# Side-chain swaps in a minibinder for an ArsR family regulator

Target, an ArsR family transcriptional regulator from Actinoplanes xinjiangensis: MPELDTAFAALGDPVRRALVTRLSRGDATVGELAEPFGLTQQAISHHIGVLRRSGLIEQRREGTRRPCRLRVDRLSQLGTWIDEQRQAWDDRLDTLDRHLTDGETPR

Starting binder, 80 residues: SDSLLDRIRRIFESSRERIKAFKPRVPPGDAELQDLLDVLEDALSEAIELFEEGAENEDDYAALFRKAYELFPFFNSALD

Computed backbone of the complex, before any changes:
């Protein structure tokens, strides 16, 4: 799923992970994020752009403000995808286990 | 985010232990299955080693996620 790999890649940067953690506590504008992180608004805006293109955050105009909001549903999709891979692996390994068990009880 | 990586590492570790337990149960004449399990165990060991190294260095998180994204479909395809 190509869109998931871009979301995973976006979470590779520690600044972007910290931004996601901050946004999980509530919406914030680029200006509100810049000061606590000790970064310029331009640097934060770059990171926000990566997160927005990956689908992990959205940004909408609310009057004169443009708050960033975490897409919790999108982050949950990453966790669900991991769980789906685990289940698929377990199913295939269980099938192999049964195959080997049947071979161990010959008649 | 950190919990996502931990979940992936646990999947890799659990799968490697299961494969190790399977290997002595493979009939001696089934060289194809023996080779497959060896390849899968080696791939999982490599990935786990990277996760252990990267767990101490947050700057490599993107590489770890990318490796996991590549390994999951490989493993599924190899086992079908």
């Amino acid at each position: 799923m190509p869109e998931l790999d871009t979301a995973f890649a976006a979470l590779g940067d520690p600044v972007r992970r910290a931004l996601v953690t901050r946004l999980s506590r509530g919406d914030a504008t680029v200006g509100e994020l810049a000061e606590p992180f000790g970064l310029t608004q331009q640097a934060i805006s770059h990171h926000i752009g990566v997160l927005r293109r990956s689908g992990l955050i959205e940004q909408r105009r609310e009057g004169t403000r443009r708050p960033c909001r975490l897409r919790v549903d999108r982050l949950s999709q990453l966790g669900t995808w991991i769980d789906e891979q685990r289940q698929a692996w377990d199913d295939r390994l269980d099938t192999l286990d049964r195959h080997l068990t049947d071979g161990e009880t010959p008649r | 985010s950190d919990s996502l990586l931990d979940r992936i590492r646990r999947i890799f570790e659990s799968s490697r232990e299961r494969i190790k337990a399977f290997k002595p149960r493979v009939p001696p004449g089934d060289a194809e299955l023996q080779d497959l399990l060896d390849v899968l165990e080696d791939a999982l060991s490599e990935a786990i080693e990277l996760f252990e190294e990267g767990a101490e260095n947050e700057d490599d998180y993107a590489a770890l996620f990318r490796k996991a994204y590549e390994l999951f479909p490989f493993f599924n395809s190899a086992l079908d």

The site is helical. Near the target's N-terminus it includes F8, L11, G12 and R17. Further along, it runs from L75 to E104, mixing greasy residues such as I82, W89 and L93 with charged ones such as D83, R92 and D97. The binder meets it mainly through helices 1 and 3.

All structures and outcomes here are computed predictions, unverified by experiment.

## L4->F and E58->N

Is a design with L4->F and E58->N worth synthesizing for tighter predicted binding?

Result: Yes, it is predicted to bind far better, and both swaps carry forward.

In binder helix 1, L4 touches target L78 and I82. The larger F4 also reaches F8, L11, L75 and G79, plausibly filling a hydrophobic hollow. In the binder's loop, N58 loses the backbone hydrogen bond E58 made to target R17. The ring is the likelier benefit, but neither swap is tested alone.

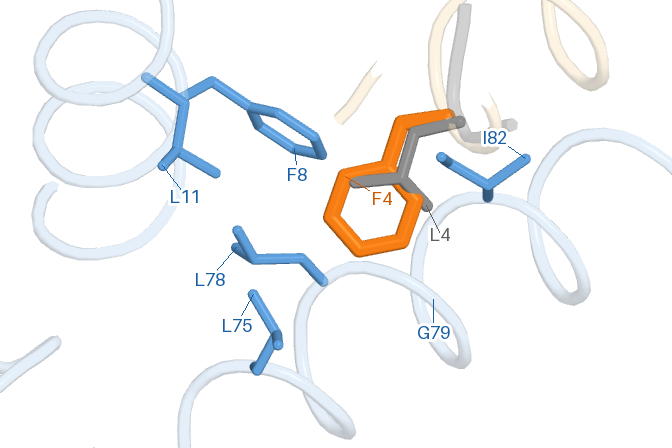
L4->F beside target F8, L11, L75, L78, G79 and I82, with the old side chain gray, the new one orange and target residues blue. Dashes in these pictures mark polar contacts in a single prediction; the text goes by what most predictions agree on, which may be fewer bonds.

## R25->Y

Is R25->Y expected to retain less affinity than the best design so far?

Result: Yes, it is predicted to retain less.

Binder R25, in helix 1, forms a salt bridge with target D97 and hydrogen bonds to T101 and the D97 backbone. Tyrosine rests against target L100, T101, T105 and P106 but makes none of those polar links. This acidic stretch seems to prefer a positive charge.

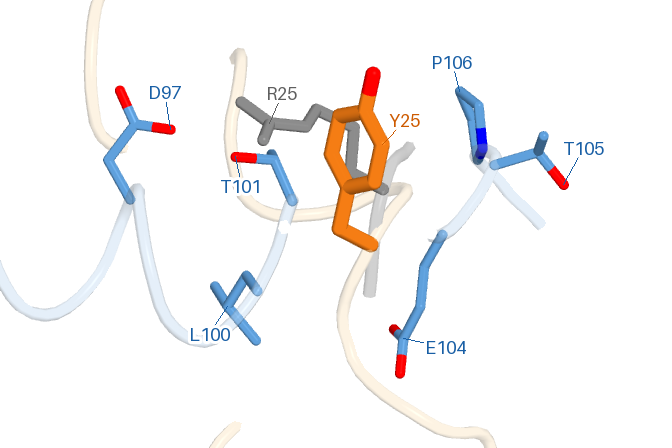
R25->Y with target D97, L100, T101, E104, T105 and P106.

## I11->H

Before ordering I11->H, should you expect better or worse binding than the best design so far?

Result: Worse; predicted binding drops sharply.

Binder I11, in helix 1, lies against target R86 and W89. Histidine keeps both and adds a hydrogen bond to D90, while binder R7 loses its bond to target G79. Partly burying a polar ring may cost more than the new bond repays.

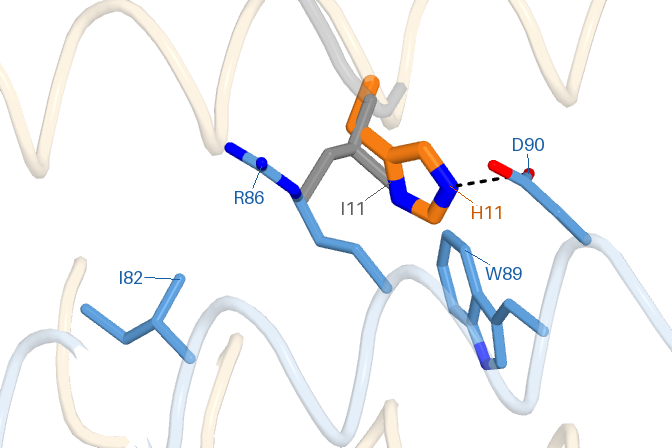
I11->H with target I82, R86, W89 and D90.

## N76->K

If tighter binding is the goal, do the predictions justify making N76->K?

Result: Yes, predicted binding improves, and this becomes the best design so far, with F4, N58 and K76.

Binder N76, in helix 3, hydrogen bonds to target W89 and R92. Lysine gives up those bonds, stays against R92 and also touches A88. Its long hydrocarbon stem may cover this surface better than a short amide.

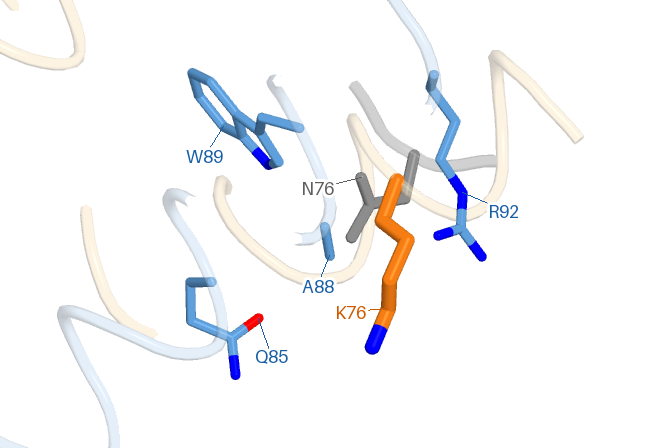
N76->K with target Q85, A88, W89 and R92.

## I8->W

Does I8->W hold less predicted affinity than the best design so far?

Result: Yes, much less.

Binder I8, in helix 1, touches target I82. Tryptophan adds W81, but binder L5 and D59 lose hold of target R17. The bulky ring may nudge the binder out of position.

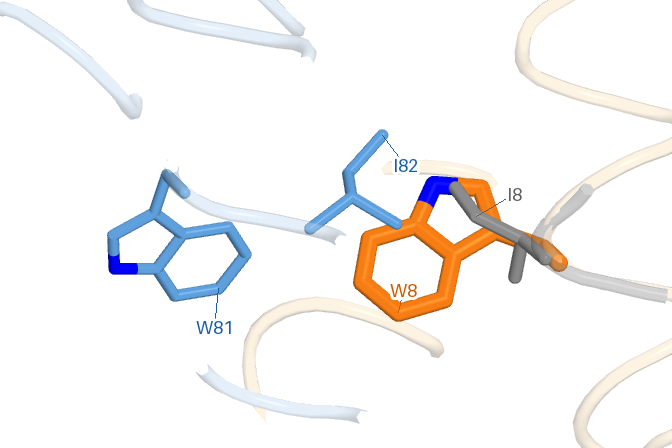
I8->W with target W81 and I82.

## Y61->L

Would an order for Y61->L bring better or worse predicted binding than the best design so far?

Result: Far worse, according to the model.

Binder Y61, in helix 3, leans on target R17 and shares a backbone hydrogen bond with G12. Leucine merely touches G12. An aromatic face suits arginine's flat, charged group, which may explain why leucine is a poor substitute.

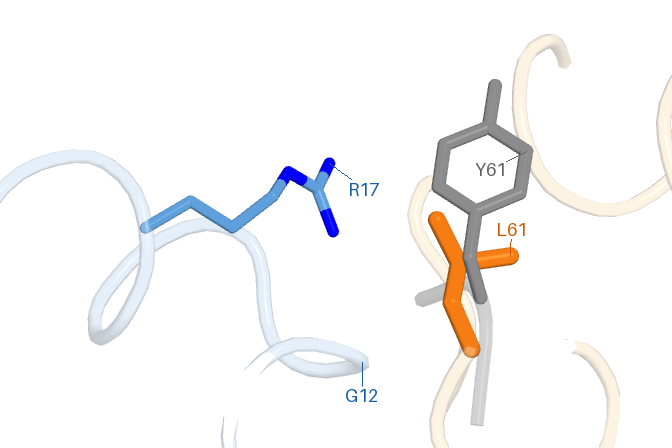
Y61->L with target G12 and R17.

## R18->K

Is R18->K worth making for stronger predicted binding?

Result: No, it is expected to bind much worse.

Binder R18, in helix 1, forms salt bridges with target D94 and D97. Lysine keeps the contact with L93 but pairs with D90 instead. The charge is unchanged, so arginine's reach and forked tip probably matter.

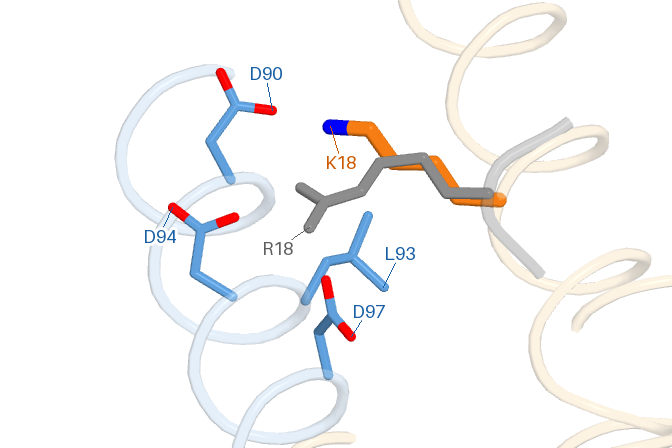
R18->K with target D90, L93, D94 and D97.

## Y69->F

Is predicted affinity lower with Y69->F than in the best design so far?

Result: Yes, the modelled affinity falls.

Binder Y69, in helix 3, sits against target L4, D5 and W81. Phenylalanine keeps these and adds F8, though binder L5 loses target R17 and binder F65 loses G12. The missing hydroxyl had no evident hydrogen bond to the target, so the cause is unclear.

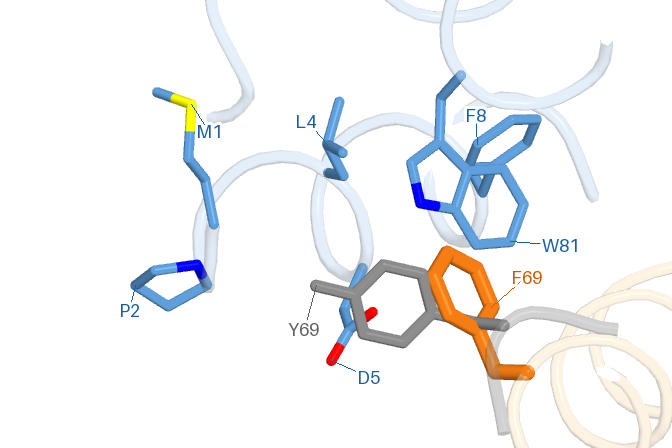
Y69->F with target L4, D5, F8 and W81.

## Y69->M

Should you expect Y69->M to bind better or worse than the best design so far?

Result: Worse, by a wide predicted margin.

Methionine at this binder position still meets target D5 and W81 but loses L4. Since phenylalanine costs less, a flat ring appears useful here, with tyrosine favored.

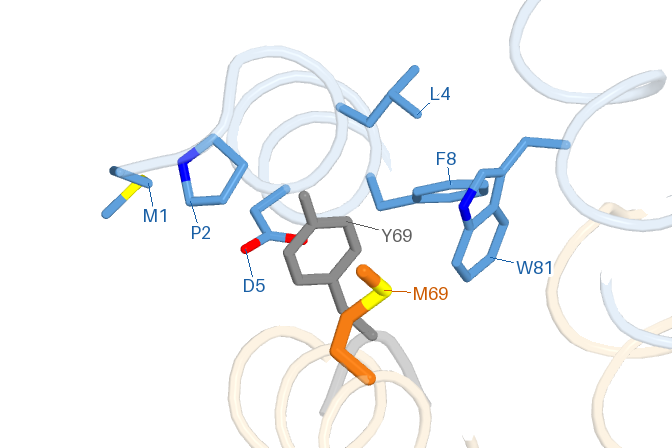
Y69->M with target L4, D5, F8 and W81.

## F65->Y

Does F65->Y merit synthesis as a potentially tighter binder?

Result: No, it is predicted to bind worse.

Binder F65, in helix 3, covers target F8, L11 and G12. Tyrosine keeps F8 and L11 but loses G12. This nonpolar patch may have neither room nor a partner for a hydroxyl.

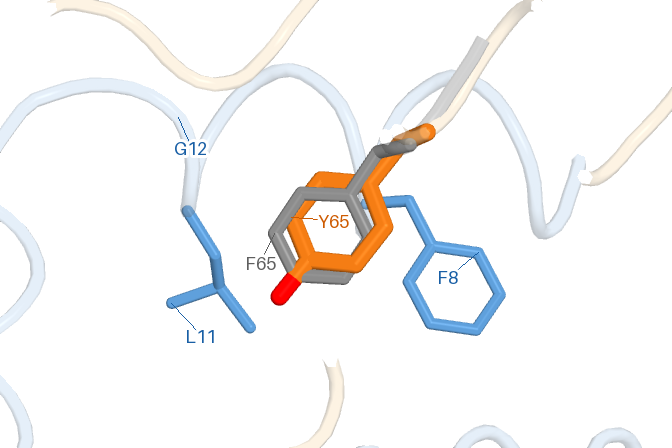
F65->Y with target F8, L11 and G12.

## Y61->D and F72->L

Do Y61->D and F72->L leave less predicted affinity than the best design so far?

Result: Yes, far less.

Both lie in binder helix 3. D61 keeps the backbone bond to target G12 and replaces the ring's contact with R17 by a salt bridge. L72 still touches target W81 and Q85 and keeps its backbone bond to W89, but no longer nestles against that tryptophan. Losing either ring could be responsible.

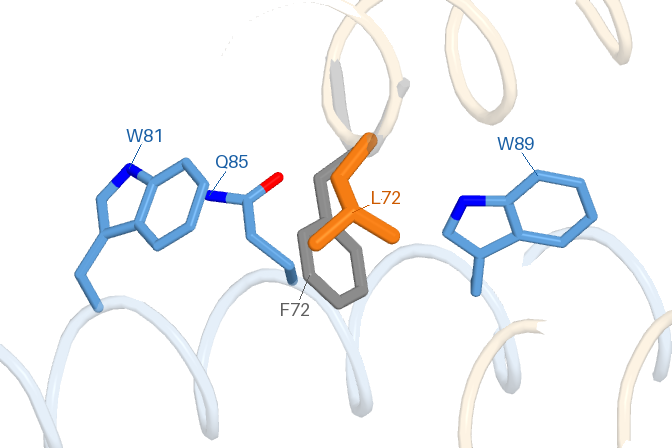
F72->L with target W81, Q85 and W89.

## R18->K and R25->L

Is a design with R18->K and R25->L expected to bind better or worse than the best design so far?

Result: Much worse in the prediction, with no reliable binding arrangement found.

The new contacts are therefore unknown. The original binder arginines in helix 1 pair with target D94, D97 and E104. R18->K is already costly alone, and leucine cannot form salt bridges.

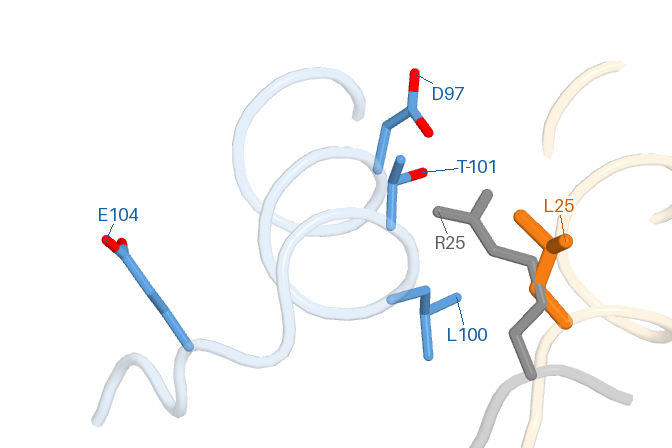
R25->L with target D97, L100, T101 and E104.

## R7->W

Is R7->W worth synthesizing to tighten predicted binding?

Result: No, the model expects a steep decline.

Binder R7, in helix 1, forms a salt bridge with target D83 and a hydrogen bond to the G79 backbone. Tryptophan touches G79, I82 and D83 without either link. It may also displace binder F4, which loses target L11, L75 and L78.

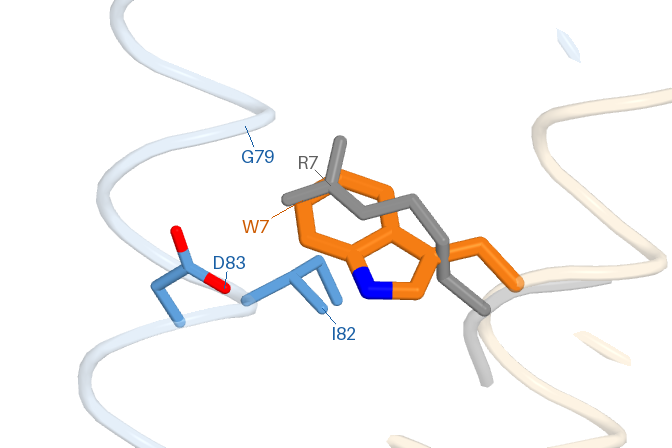
R7->W with target G79, I82 and D83.

## F4->Y and L37->M

With F4->Y and L37->M, is less affinity expected than for the best design so far?

Result: Yes, predicted affinity is much lower.

Binder Y4 keeps the same target neighbors as F4. In binder helix 2, M37 settles against target L96, which L37 only grazed. These contacts do not explain the drop. A hydroxyl in the greasy hollow is a suspect, but the swaps are not separated.

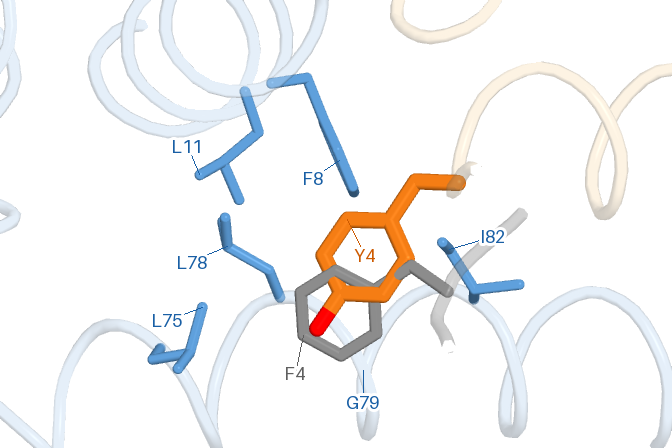
F4->Y with target F8, L11, L75, L78, G79 and I82.

## D59->I

If you ordered D59->I, would predicted binding be better or worse than for the best design so far?

Result: Worse; the computed drop is large.

Binder D59, in the loop before helix 3, touches target P14 and hydrogen bonds through its backbone to R17. Isoleucine loses both and only brushes G12. Its branched, uncharged side chain may reshape the loop.

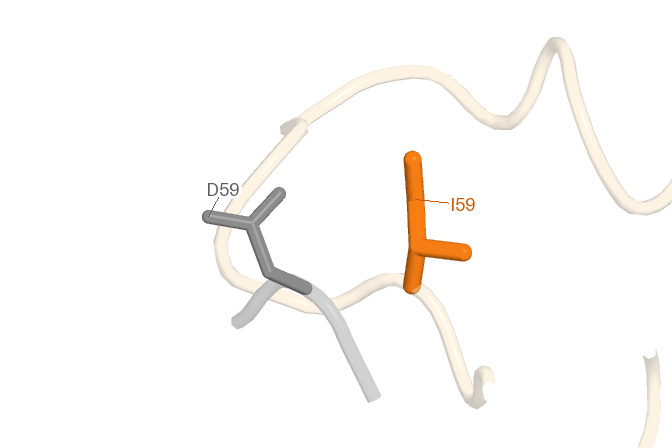
D59->I, with the old binder laid onto the new pose and no target residue near enough to draw.

## F75->I and L79->A

Do the predictions make F75->I with L79->A worth synthesizing?

Result: No, the pair is predicted to bind far worse.

In binder helix 3, F75 touches target W89 and L93, while L79 touches R92 and L93. I75 keeps W89, and A79 meets W89 and R92, but neither reaches L93. Shrinking both probably leaves that leucine poorly covered, though each swap's share is unknown.

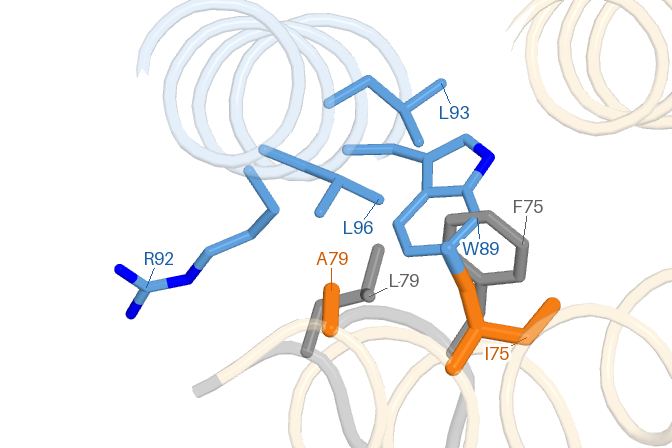
F75->I and L79->A with target W89, R92, L93 and L96.

## R25->L and F65->D

Do R25->L and F65->D lower predicted affinity relative to the best design so far?

Result: Yes, greatly, and the model cannot place this binder with any certainty.

Chemistry suggests problems at both binder positions. L25 lacks the charge that paired with target D97 and E104, while D65 brings a charge to the position that faced nonpolar F8 and L11.

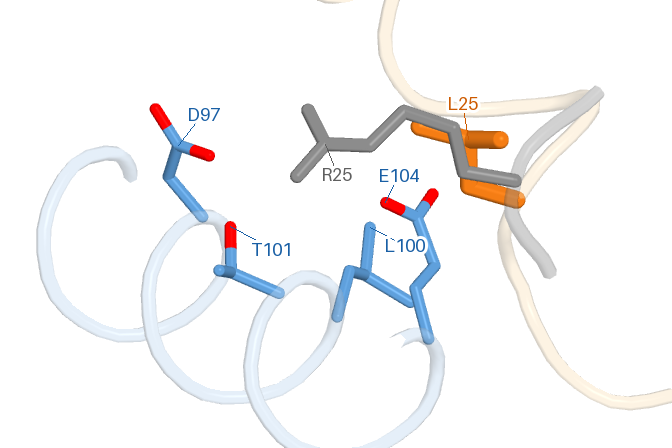
R25->L, with the variant laid onto the earlier design's pose, beside target D97, L100, T101 and E104.

## F4->L and F65->N

Should a design with F4->L and F65->N be expected to bind better or worse than the best design so far?

Result: Worse; predicted binding falls heavily.

Binder L4 retreats to target L78 and I82. Binder N65 touches target F8 and hydrogen bonds to its backbone, but loses L11 and G12. Neither residue now covers target L11, which may contribute to the loss.

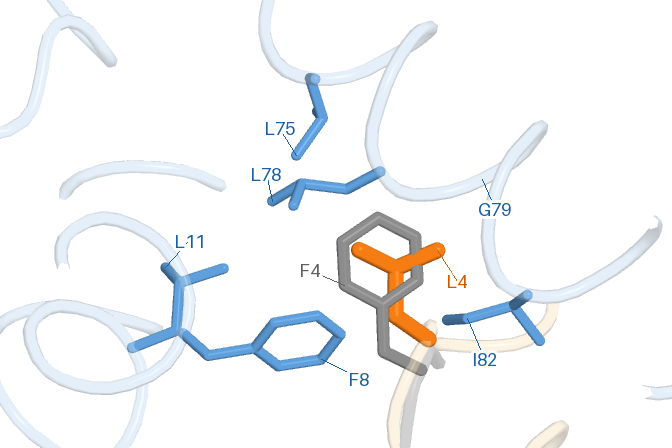
F4->L with target F8, L11, L75, L78, G79 and I82.

## What the predictions favor

The best design overall carries L4->F, E58->N and N76->K. It is predicted to bind far better than the start, with a confidently modelled interface.

Final sequence: SDSFLDRIRRIFESSRERIKAFKPRVPPGDAELQDLLDVLEDALSEAIELFEEGAENNDDYAALFRKAYELFPFFKSALD

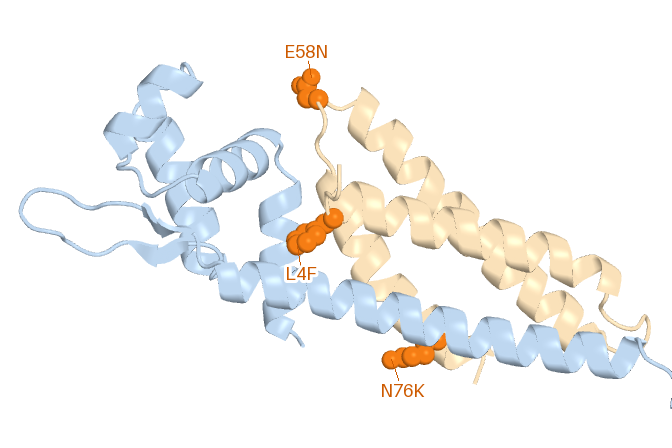
The final complex, with the target pale blue, the binder pale orange and side chains that differ from the start as orange spheres.

The predictions favor phenylalanine at binder positions 4 and 65, over the greasy surface around target L11, and tyrosine at 61 and 69, against target R17 and W81. Compact hydrophobic residues suit binder positions 8 and 11. Binder F72, F75 and L79 cover target W89 and L93, although their evidence comes only from paired swaps.

Binder positions 7, 18 and 25 favor arginine, facing target D83, D94, D97 and E104. Lysine suits binder position 76, and aspartate suits the loop at 59.

The predictions discourage tryptophan at binder positions 7 and 8, polar groups on greasy patches, and shrinking the large hydrophobic side chains. An extra contact, or a swap that preserves charge, is no assurance of better predicted binding.